# Side-chain choices in a nanobody against a tetratricopeptide repeat protein

The target was a tetratricopeptide repeat-containing protein from Desulfovibrionaceae.

Target sequence: MPELKAIADYNRRAMRAAGEGRLEQALLNLSMALRLAREIRRVQLESYSKGNMGLVYLMAGKRREAAVCFRLALQRAKTECGSDHPLCYALKNNIRKMSVRQRSAA

Starting nanobody, numbered sequentially along the chain: EVQLVESGGGQVETGGSLRLSCQASGSTSSVYLYAWFRQRPGKEREFVATIFPIFGLATYGSSVKGRFTISRDNAKSTVYLQMNSLKPEDTAVYYCYADLGNGFSWGQGTQVTVSS

Structure prediction before any mutation:
């Protein structure tokens, strides 16, 4: 399905841009991925892309924005895919690591 | 569609190591996550580890964290589970999982038996 490949490509471009310090470009690509995932009604890909948006914010030092993204992505994935979906475990881990790392750095 | 074939299972003594492989074929460029699950005798299938192809970012179940490592070879479309410090409790059928967003695939499973 070309939409699945396009969503994957947007996420790949976003994370590359984030790694190069280009926050706005990263977020633009993730917005495109989110829009397309919603259009084809694929909740897993919505949650995946929102979780990557959280990672981009975290890489940019924007911890409040990251936390919002991770929690929204997790709530969506739990409701639509079930709590045992691998995506839920990954999102819970991201939330946990933010709490532990901030506490350790303080 | 993605097809998954596991290999590398077998018998090993407590404290030993095994490396499981999962060969993926088909529409692998659309897979956004791979995972390993296991089913212990008389138990429900449970999460072991997951990896996102884009970053190689990994997450582990609490019972295996620090002992197991999930990894991926992009060139070979292969996902691995390195299992160290094995315990009798790790005896299970291990299943590879791939998710594309519009569907998912399971492998056939590979048996791991850890003897006392």
């Amino acid at each position: 399905m070309p939409e699945l490949k396009a969503i994957a490509d947007y996420n790949r471009r976003a994370m590359r841009a984030a790694g190069e310090g280009r926050l706005e470009q990263a977020l633009l690509n993730l917005s495109m991925a989110l829009r397309l995932a919603r259009e084809i009604r694929r909740v897993q890909l919505e949650s995946y892309s929102k979780g990557n948006m959280g990672l981009v914010y975290l890489m940019a030092g924007k911890r409040r924005e990251a936390a919002v993204c991770f929690r929204l992505a997790l709530q969506r994935a739990k409701t639509e895919c079930g709590s045992d979906h691998p995506l839920c475990y990954a999102l819970k881990n991201n939330i946990r690591k933010m709490s532990v790392r901030q506490r350790s750095a303080a | 569609e993605v097809q998954l074939v596991e290999s590398g299972g077998g018998q090993v003594e407590t404290g030993g190591s095994l490396r499981l492989s999962c060969q993926a074929s088909g529409s692998t460029s659309s897979v956004y996550l791979y995972a390993w699950f296991r089913q212990r005798p008389g138990k429900e299938r449970e999460f072991v580890a997951t990896i996102f192809p884009i970053f190689g970012l990994a997450t582990y179940g609490s019972s295996v964290k620090g002992r197991f490592t999930i990894s991926r070879d992009n060139a070979k479309s292969t996902v691995y589970l390195q299992m160290n410090s094995l315990k009798p409790e790790d005896t299970a059928v291990y299943y590879c999982y791939a998710d594309l967003g519009n569907g998912f695939s399971w492998g056939q499973g590979t048996q791991v038996t850890v003897s006392s």

All structures and binding effects described here were computed, and only experiments could confirm them.

## Round 1: Y32L

Y32L replaced a tyrosine in the binder's CDR1 that lay against target Q44, L45 and Y48. The prediction placed the variant far below the baseline, which was the starting design. No reliable bound pose emerged. Leucine is hydrophobic but has neither the flat ring nor the hydroxyl of tyrosine, and either loss could have mattered.

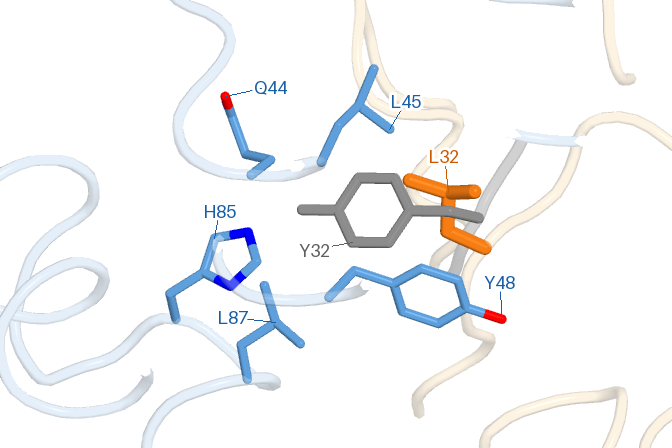
Y32L is shown with target Q44, L45, Y48, H85 and L87, with the old side chain gray, the new one orange and target residues blue. Only one of the repeated predictions is pictured each time, with dashes for its possible hydrogen bonds; only those that persist from model to model count as bonds in the text.

## Round 2: Y32H

Y32H put a smaller, more polar ring in place of the same tyrosine, beside target Q44, L45 and Y48. It was a heavy loser for predicted binding, and the model could not place the nanobody with confidence. An aromatic ring capable of hydrogen bonding was apparently insufficient, perhaps because histidine lacks tyrosine's reach.

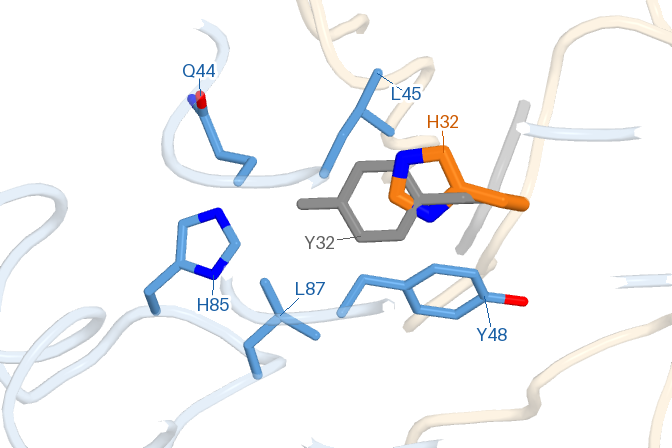
Y32H is shown near target Q44, L45 and Y48.

## Round 3: N102S

N102S shortened a CDR3 residue that rested against target L4 and R42. With this substitution, binding was expected to go down. Serine kept the contact with target R42 but lost the one with L4, suggesting that asparagine's extra length let it span both.

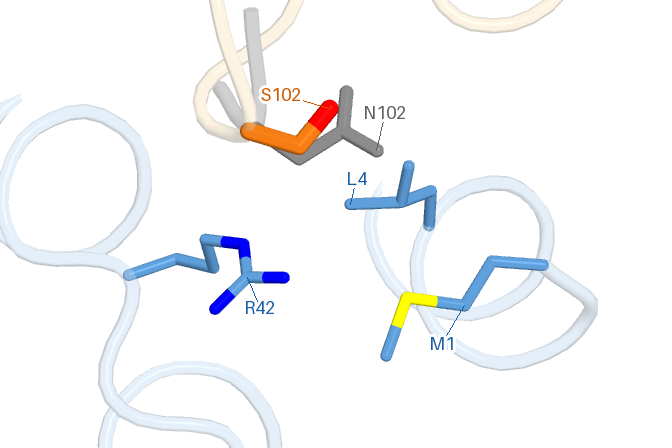
N102S appears beside target M1, L4 and R42.

## Round 4: F52Y

F52Y added a hydroxyl to the CDR2 phenylalanine nestled among target Y48, L87 and A90. The modelled hold on the target became far looser, with no dependable pose. This patch is largely nonpolar, so the hydroxyl may have been crowded or buried without a hydrogen-bonding partner.

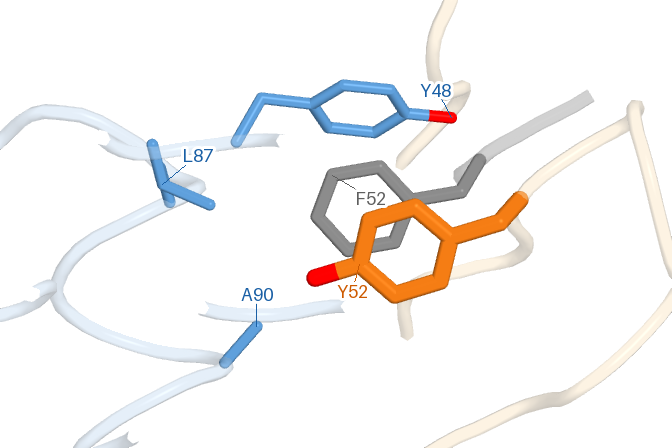
F52Y is drawn with target Y48, L87 and A90.

## Round 5: Y32F

Y32F removed only the hydroxyl from the CDR1 tyrosine touching target Q44, L45 and Y48. The variant performed far worse than the baseline in the prediction, and its placement was uncertain. This implicated the hydroxyl itself, although the starting contacts included no hydrogen bond from it that would explain the loss.

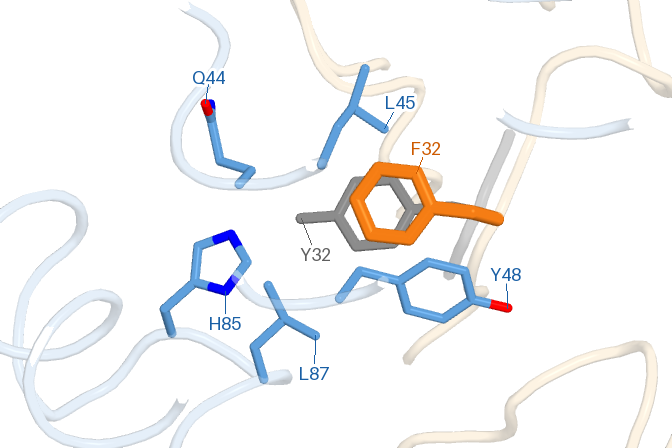
Y32F is shown beside target Q44, L45 and Y48.

## Round 6: G101P

G101P replaced a CDR3 glycine that only grazed target R42, Q44 and L45. The calculation put it far below the baseline and yielded no convincing complex. Proline both adds bulk and restricts the backbone, so the loop may have needed glycine's small size or its conformational freedom.

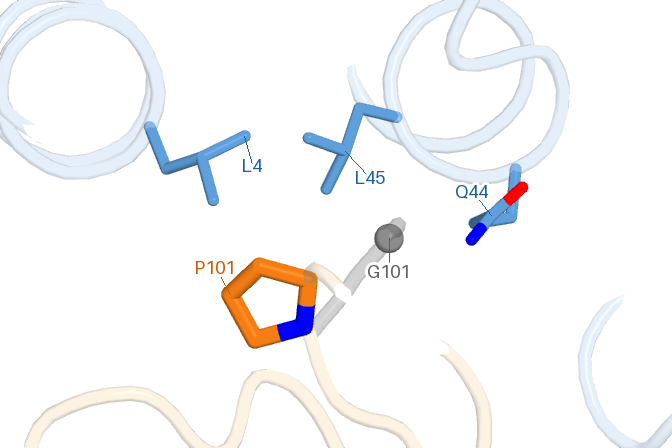
G101P appears with target L4, Q44 and L45.

## Round 7: T59I

T59I exchanged the CDR2 threonine lying against target Y89, A90 and N93 for a larger, nonpolar residue. In predicted binding it lost by a wide margin, and no trustworthy pose was found. Both side chains branch at the β-carbon, which left the added bulk or the missing hydroxyl as the likelier cause.

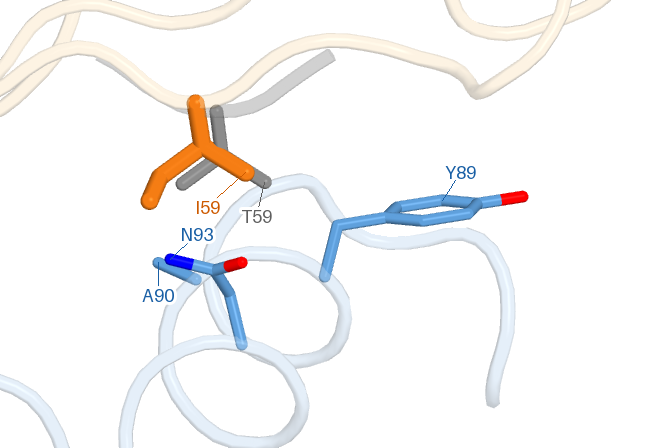
T59I is shown with target Y89, A90 and N93.

## Round 8: I54A

I54A cut back a CDR2 isoleucine that touched target N11, R12, M15 and Y48. Binding was predicted to rise, and the variant became the baseline.

Alanine retained only the contact with target R12, while binder S30 in CDR1 gained one with target L4. The isoleucine may have been too bulky for this partly polar helical surface, so that trimming it let the nanobody settle better. Touching many neighbours had not been a sign of the best fit.

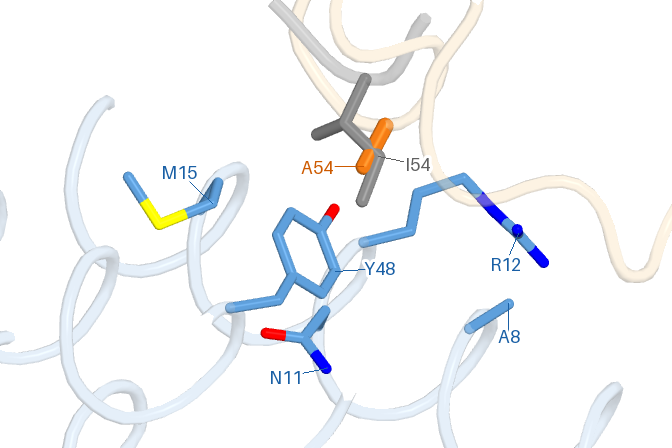
I54A is drawn with target A8, N11, R12, M15 and Y48.

## Round 9: D99F

On the baseline now carrying I54A, D99F replaced a CDR3 aspartate that hydrogen-bonded to target H85. The computed grip was much weaker, and the binding arrangement was left unresolved. Phenylalanine could not supply that hydrogen bond, and its large ring probably suited the polar site poorly.

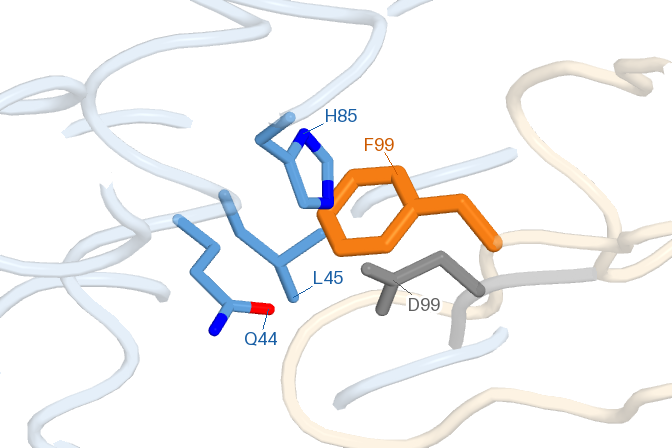
D99F appears near target Q44, L45 and H85.

## Round 10: L57I

L57I moved the branch point of a CDR2 side chain that lightly brushed target L55 and N94. The variant was predicted to perform about on par with the baseline and was not kept. Isoleucine made no persistent target contact, and binder S30 lost its contact with target L4. Position 57 seemed peripheral enough to tolerate a modest change of shape.

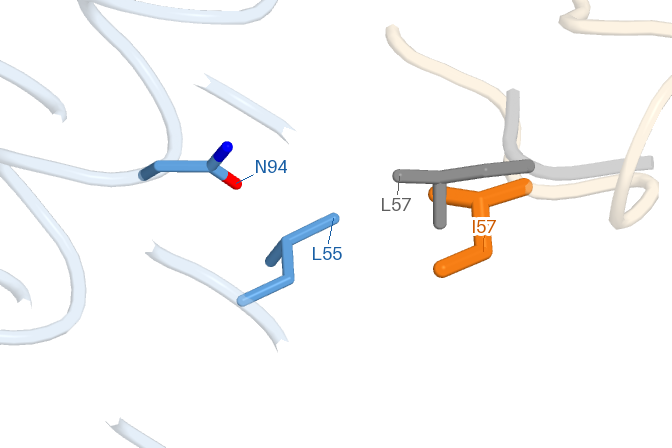
L57I is shown with target L55 and N94.

## Round 11: G101Q

G101Q placed a long polar side chain on the CDR3 glycine at the fringe of target R42, Q44 and L45. Modelling ranked it far below the baseline, without a reliable pose. Flexible glutamine and rigid proline had now both fared badly, suggesting that this position had little room or needed a backbone shape favored by glycine.

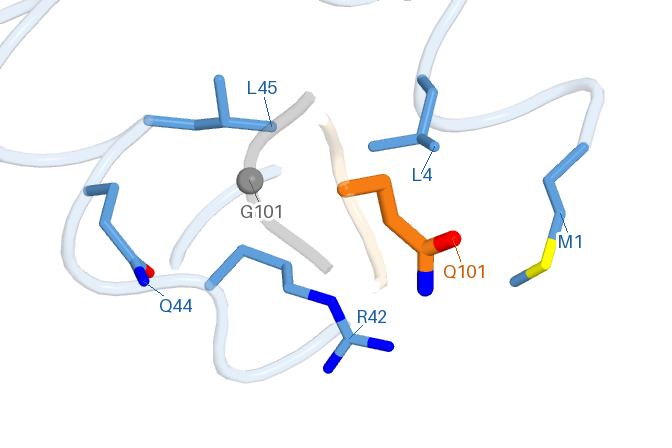
G101Q is drawn with target M1, L4, R42, Q44 and L45.

## Round 12: F55I

F55I replaced a CDR2 phenylalanine that, in this baseline, lay against target M15, N52 and L55. It was a substantial loser for computed binding. No well-defined complex resulted, so contacts could not explain the loss. One possibility was that isoleucine's branching close to the backbone disturbed the loop; staying hydrophobic was not enough.

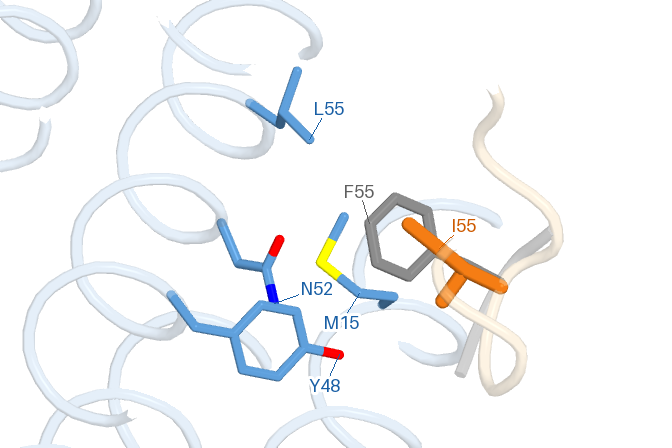
F55I, laid onto the earlier design's pose, is shown with target M15, Y48, N52 and L55.

## Round 13: F52P

F52P put proline in place of the CDR2 ring seated against target Y48, L87 and A90. Binding was expected to fall sharply.

Proline had no lasting contact with the target, and binder F55 shifted away from target N52 and L55 to touch target M59. The substitution thus removed the local packing and probably reshaped the loop. Together with F52Y, it suggested a site closely matched to phenylalanine.

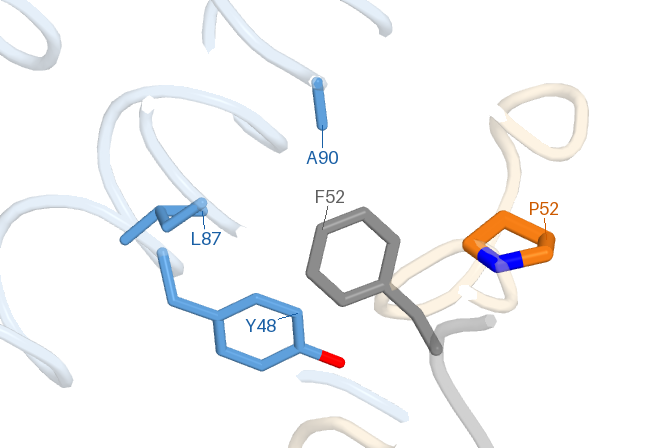
F52P appears with target Y48, L87 and A90.

## Round 14: Y32L

Y32L was tried again, now alongside I54A, where the CDR1 tyrosine touched target L45 and Y48. The predicted hold was far looser, and the nanobody again had no dependable placement. The change in CDR2 had apparently not relaxed the preference for tyrosine in CDR1.

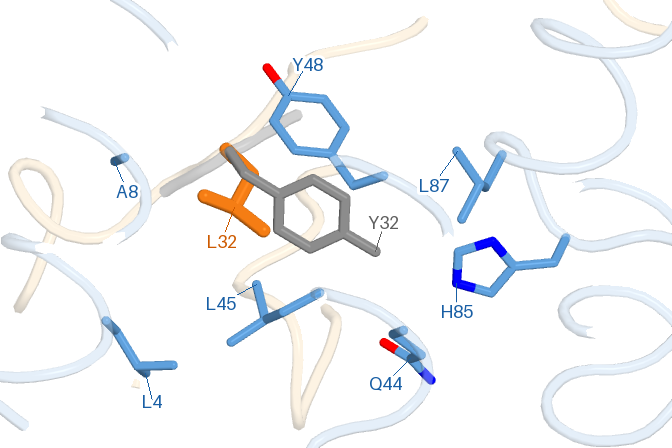
Y32L is shown with target L4, A8, Q44, L45, Y48, H85 and L87.

## Round 15: T50N

T50N altered a CDR2 threonine that touched target P86, as did binder L33, A35, F37, F47 and Y97. In the model, the variant performed far worse than the baseline and lacked a credible pose. Trading threonine's methyl and hydroxyl for an amide may have disrupted the mostly nonpolar enclosure around that proline.

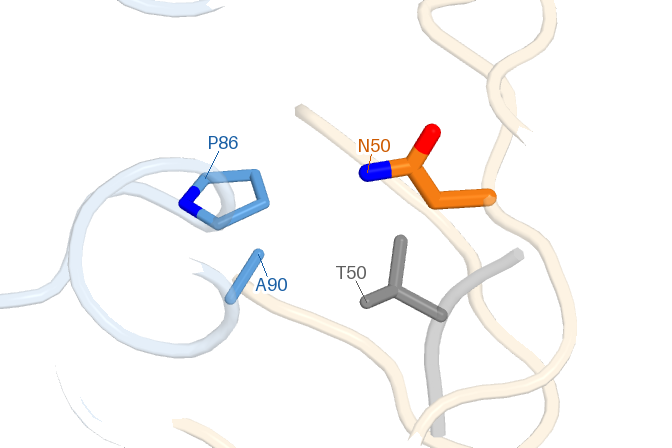
T50N is drawn beside target P86 and A90.

## Round 16: Y97F

Y97F removed the hydroxyl from a CDR3 tyrosine that rested on target P86 and, in this baseline, hydrogen-bonded to target H85. The prediction placed it far below the baseline, with no secure binding orientation. Because the ring was preserved, the lost hydrogen bond was the most plausible explanation.

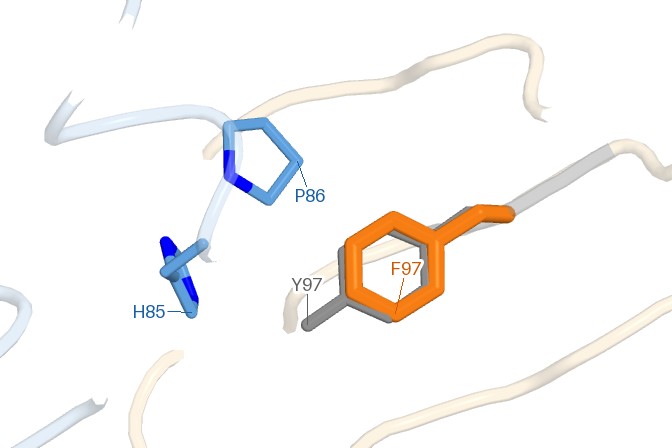
Y97F, laid onto the earlier design's pose, appears with target H85 and P86.

## Round 17: L100M

L100M replaced a CDR3 leucine in marginal contact with target L4 and L45. It was roughly neutral for predicted binding, and the baseline stood. Methionine skimmed the same residues, while binder S30 lost its contact with target L4. As in round 10, that loss had little apparent cost, which argued against the S30 contact being a major anchor.

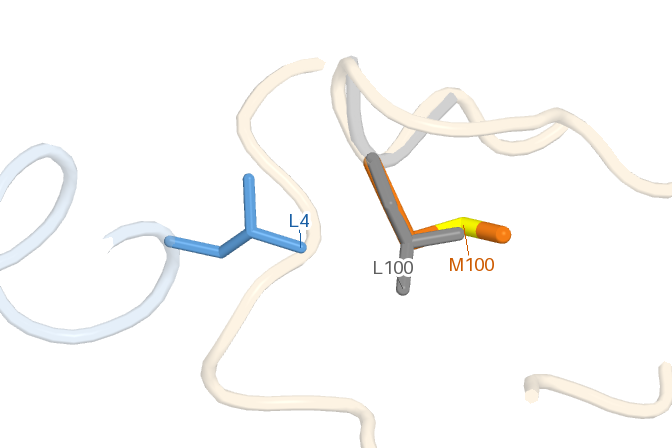
L100M is shown next to target L4.

## Round 18: F55N

F55N put a small amide in place of the CDR2 ring that touched target M15, N52 and L55. With it, binding was predicted to go up, and F55N joined I54A in the baseline.

Asparagine kept only the contact with target M15, but binder Y32 and D99 each gained a hydrogen bond to target Q44. The benefit may therefore have come from a better seating of the other loops. Since isoleucine had fared so poorly here, removing the ring could not be the whole explanation; asparagine's polarity or its tolerance of tight backbone turns probably mattered.

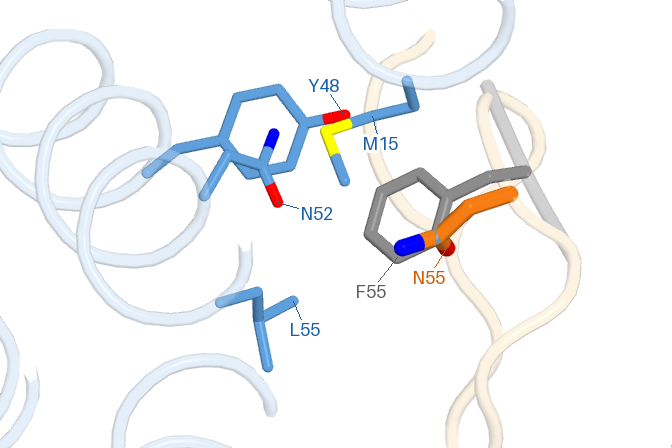
F55N is drawn with target M15, Y48, N52 and L55.

## Round 19: A54Y

A54Y introduced a large ring at the CDR2 alanine touching target R12. The modelled hold became far looser, and alanine was retained.

Tyrosine still touched target R12, but binder Y32 and D99 lost their hydrogen bonds to target Q44, and binder S30 parted from target L4. Bulk at position 54 seemed to lever other loops away from the target, in keeping with the earlier gain from trimming isoleucine.

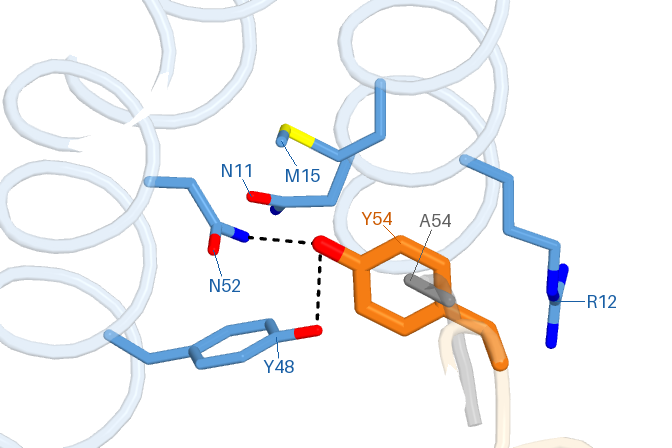
A54Y appears with target N11, R12, M15, Y48 and N52.

## The resulting design

The best design carried I54A/F55N. It was predicted to bind far better than the starting nanobody, and its interface was modelled with confidence.

Final sequence: EVQLVESGGGQVETGGSLRLSCQASGSTSSVYLYAWFRQRPGKEREFVATIFPANGLATYGSSVKGRFTISRDNAKSTVYLQMNSLKPEDTAVYYCYADLGNGFSWGQGTQVTVSS

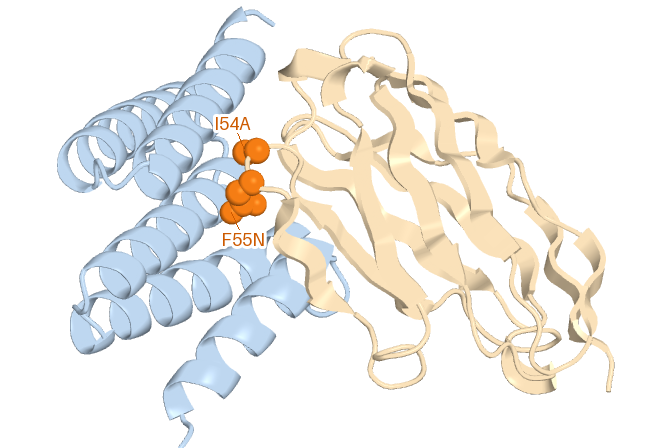
The whole final complex is shown with the target pale blue, the binder pale orange and the I54A/F55N side chains as orange spheres.

## What the target wanted from a binder

The predictions favored a mostly nonpolar enclosure around target P86, formed by binder L33, A35, F37, F47, T50 and Y97, although only the last two were varied. Nearby, they favored phenylalanine at binder position 52 against target Y48, L87 and A90, and threonine at 59 against target Y89, A90 and N93.

They also favored particular polar groups. In the final model, binder Y32 hydrogen-bonded to target Q44, binder Y97 to target H85, and binder D99 to both. Neither tyrosine could spare its hydroxyl. In CDR3, glycine was preferred at 101 and asparagine at 102, while position 100, like 57 in CDR2, accepted a conservative exchange without benefit.

The predicted gains came where CDR2 faced target R12 and M15, with a small alanine at binder position 54 and a polar asparagine at 55. The choices to avoid were bulk at 54, isoleucine at 55 or 59, an amide at 50, a hydroxyl or proline at 52, a side chain at 101, and loss of the hydrogen-bonding groups at 32, 97 and 99. Both retained substitutions gave up local contacts while new ones formed elsewhere, suggesting that the predictions favored side chains that let all three loops sit well together.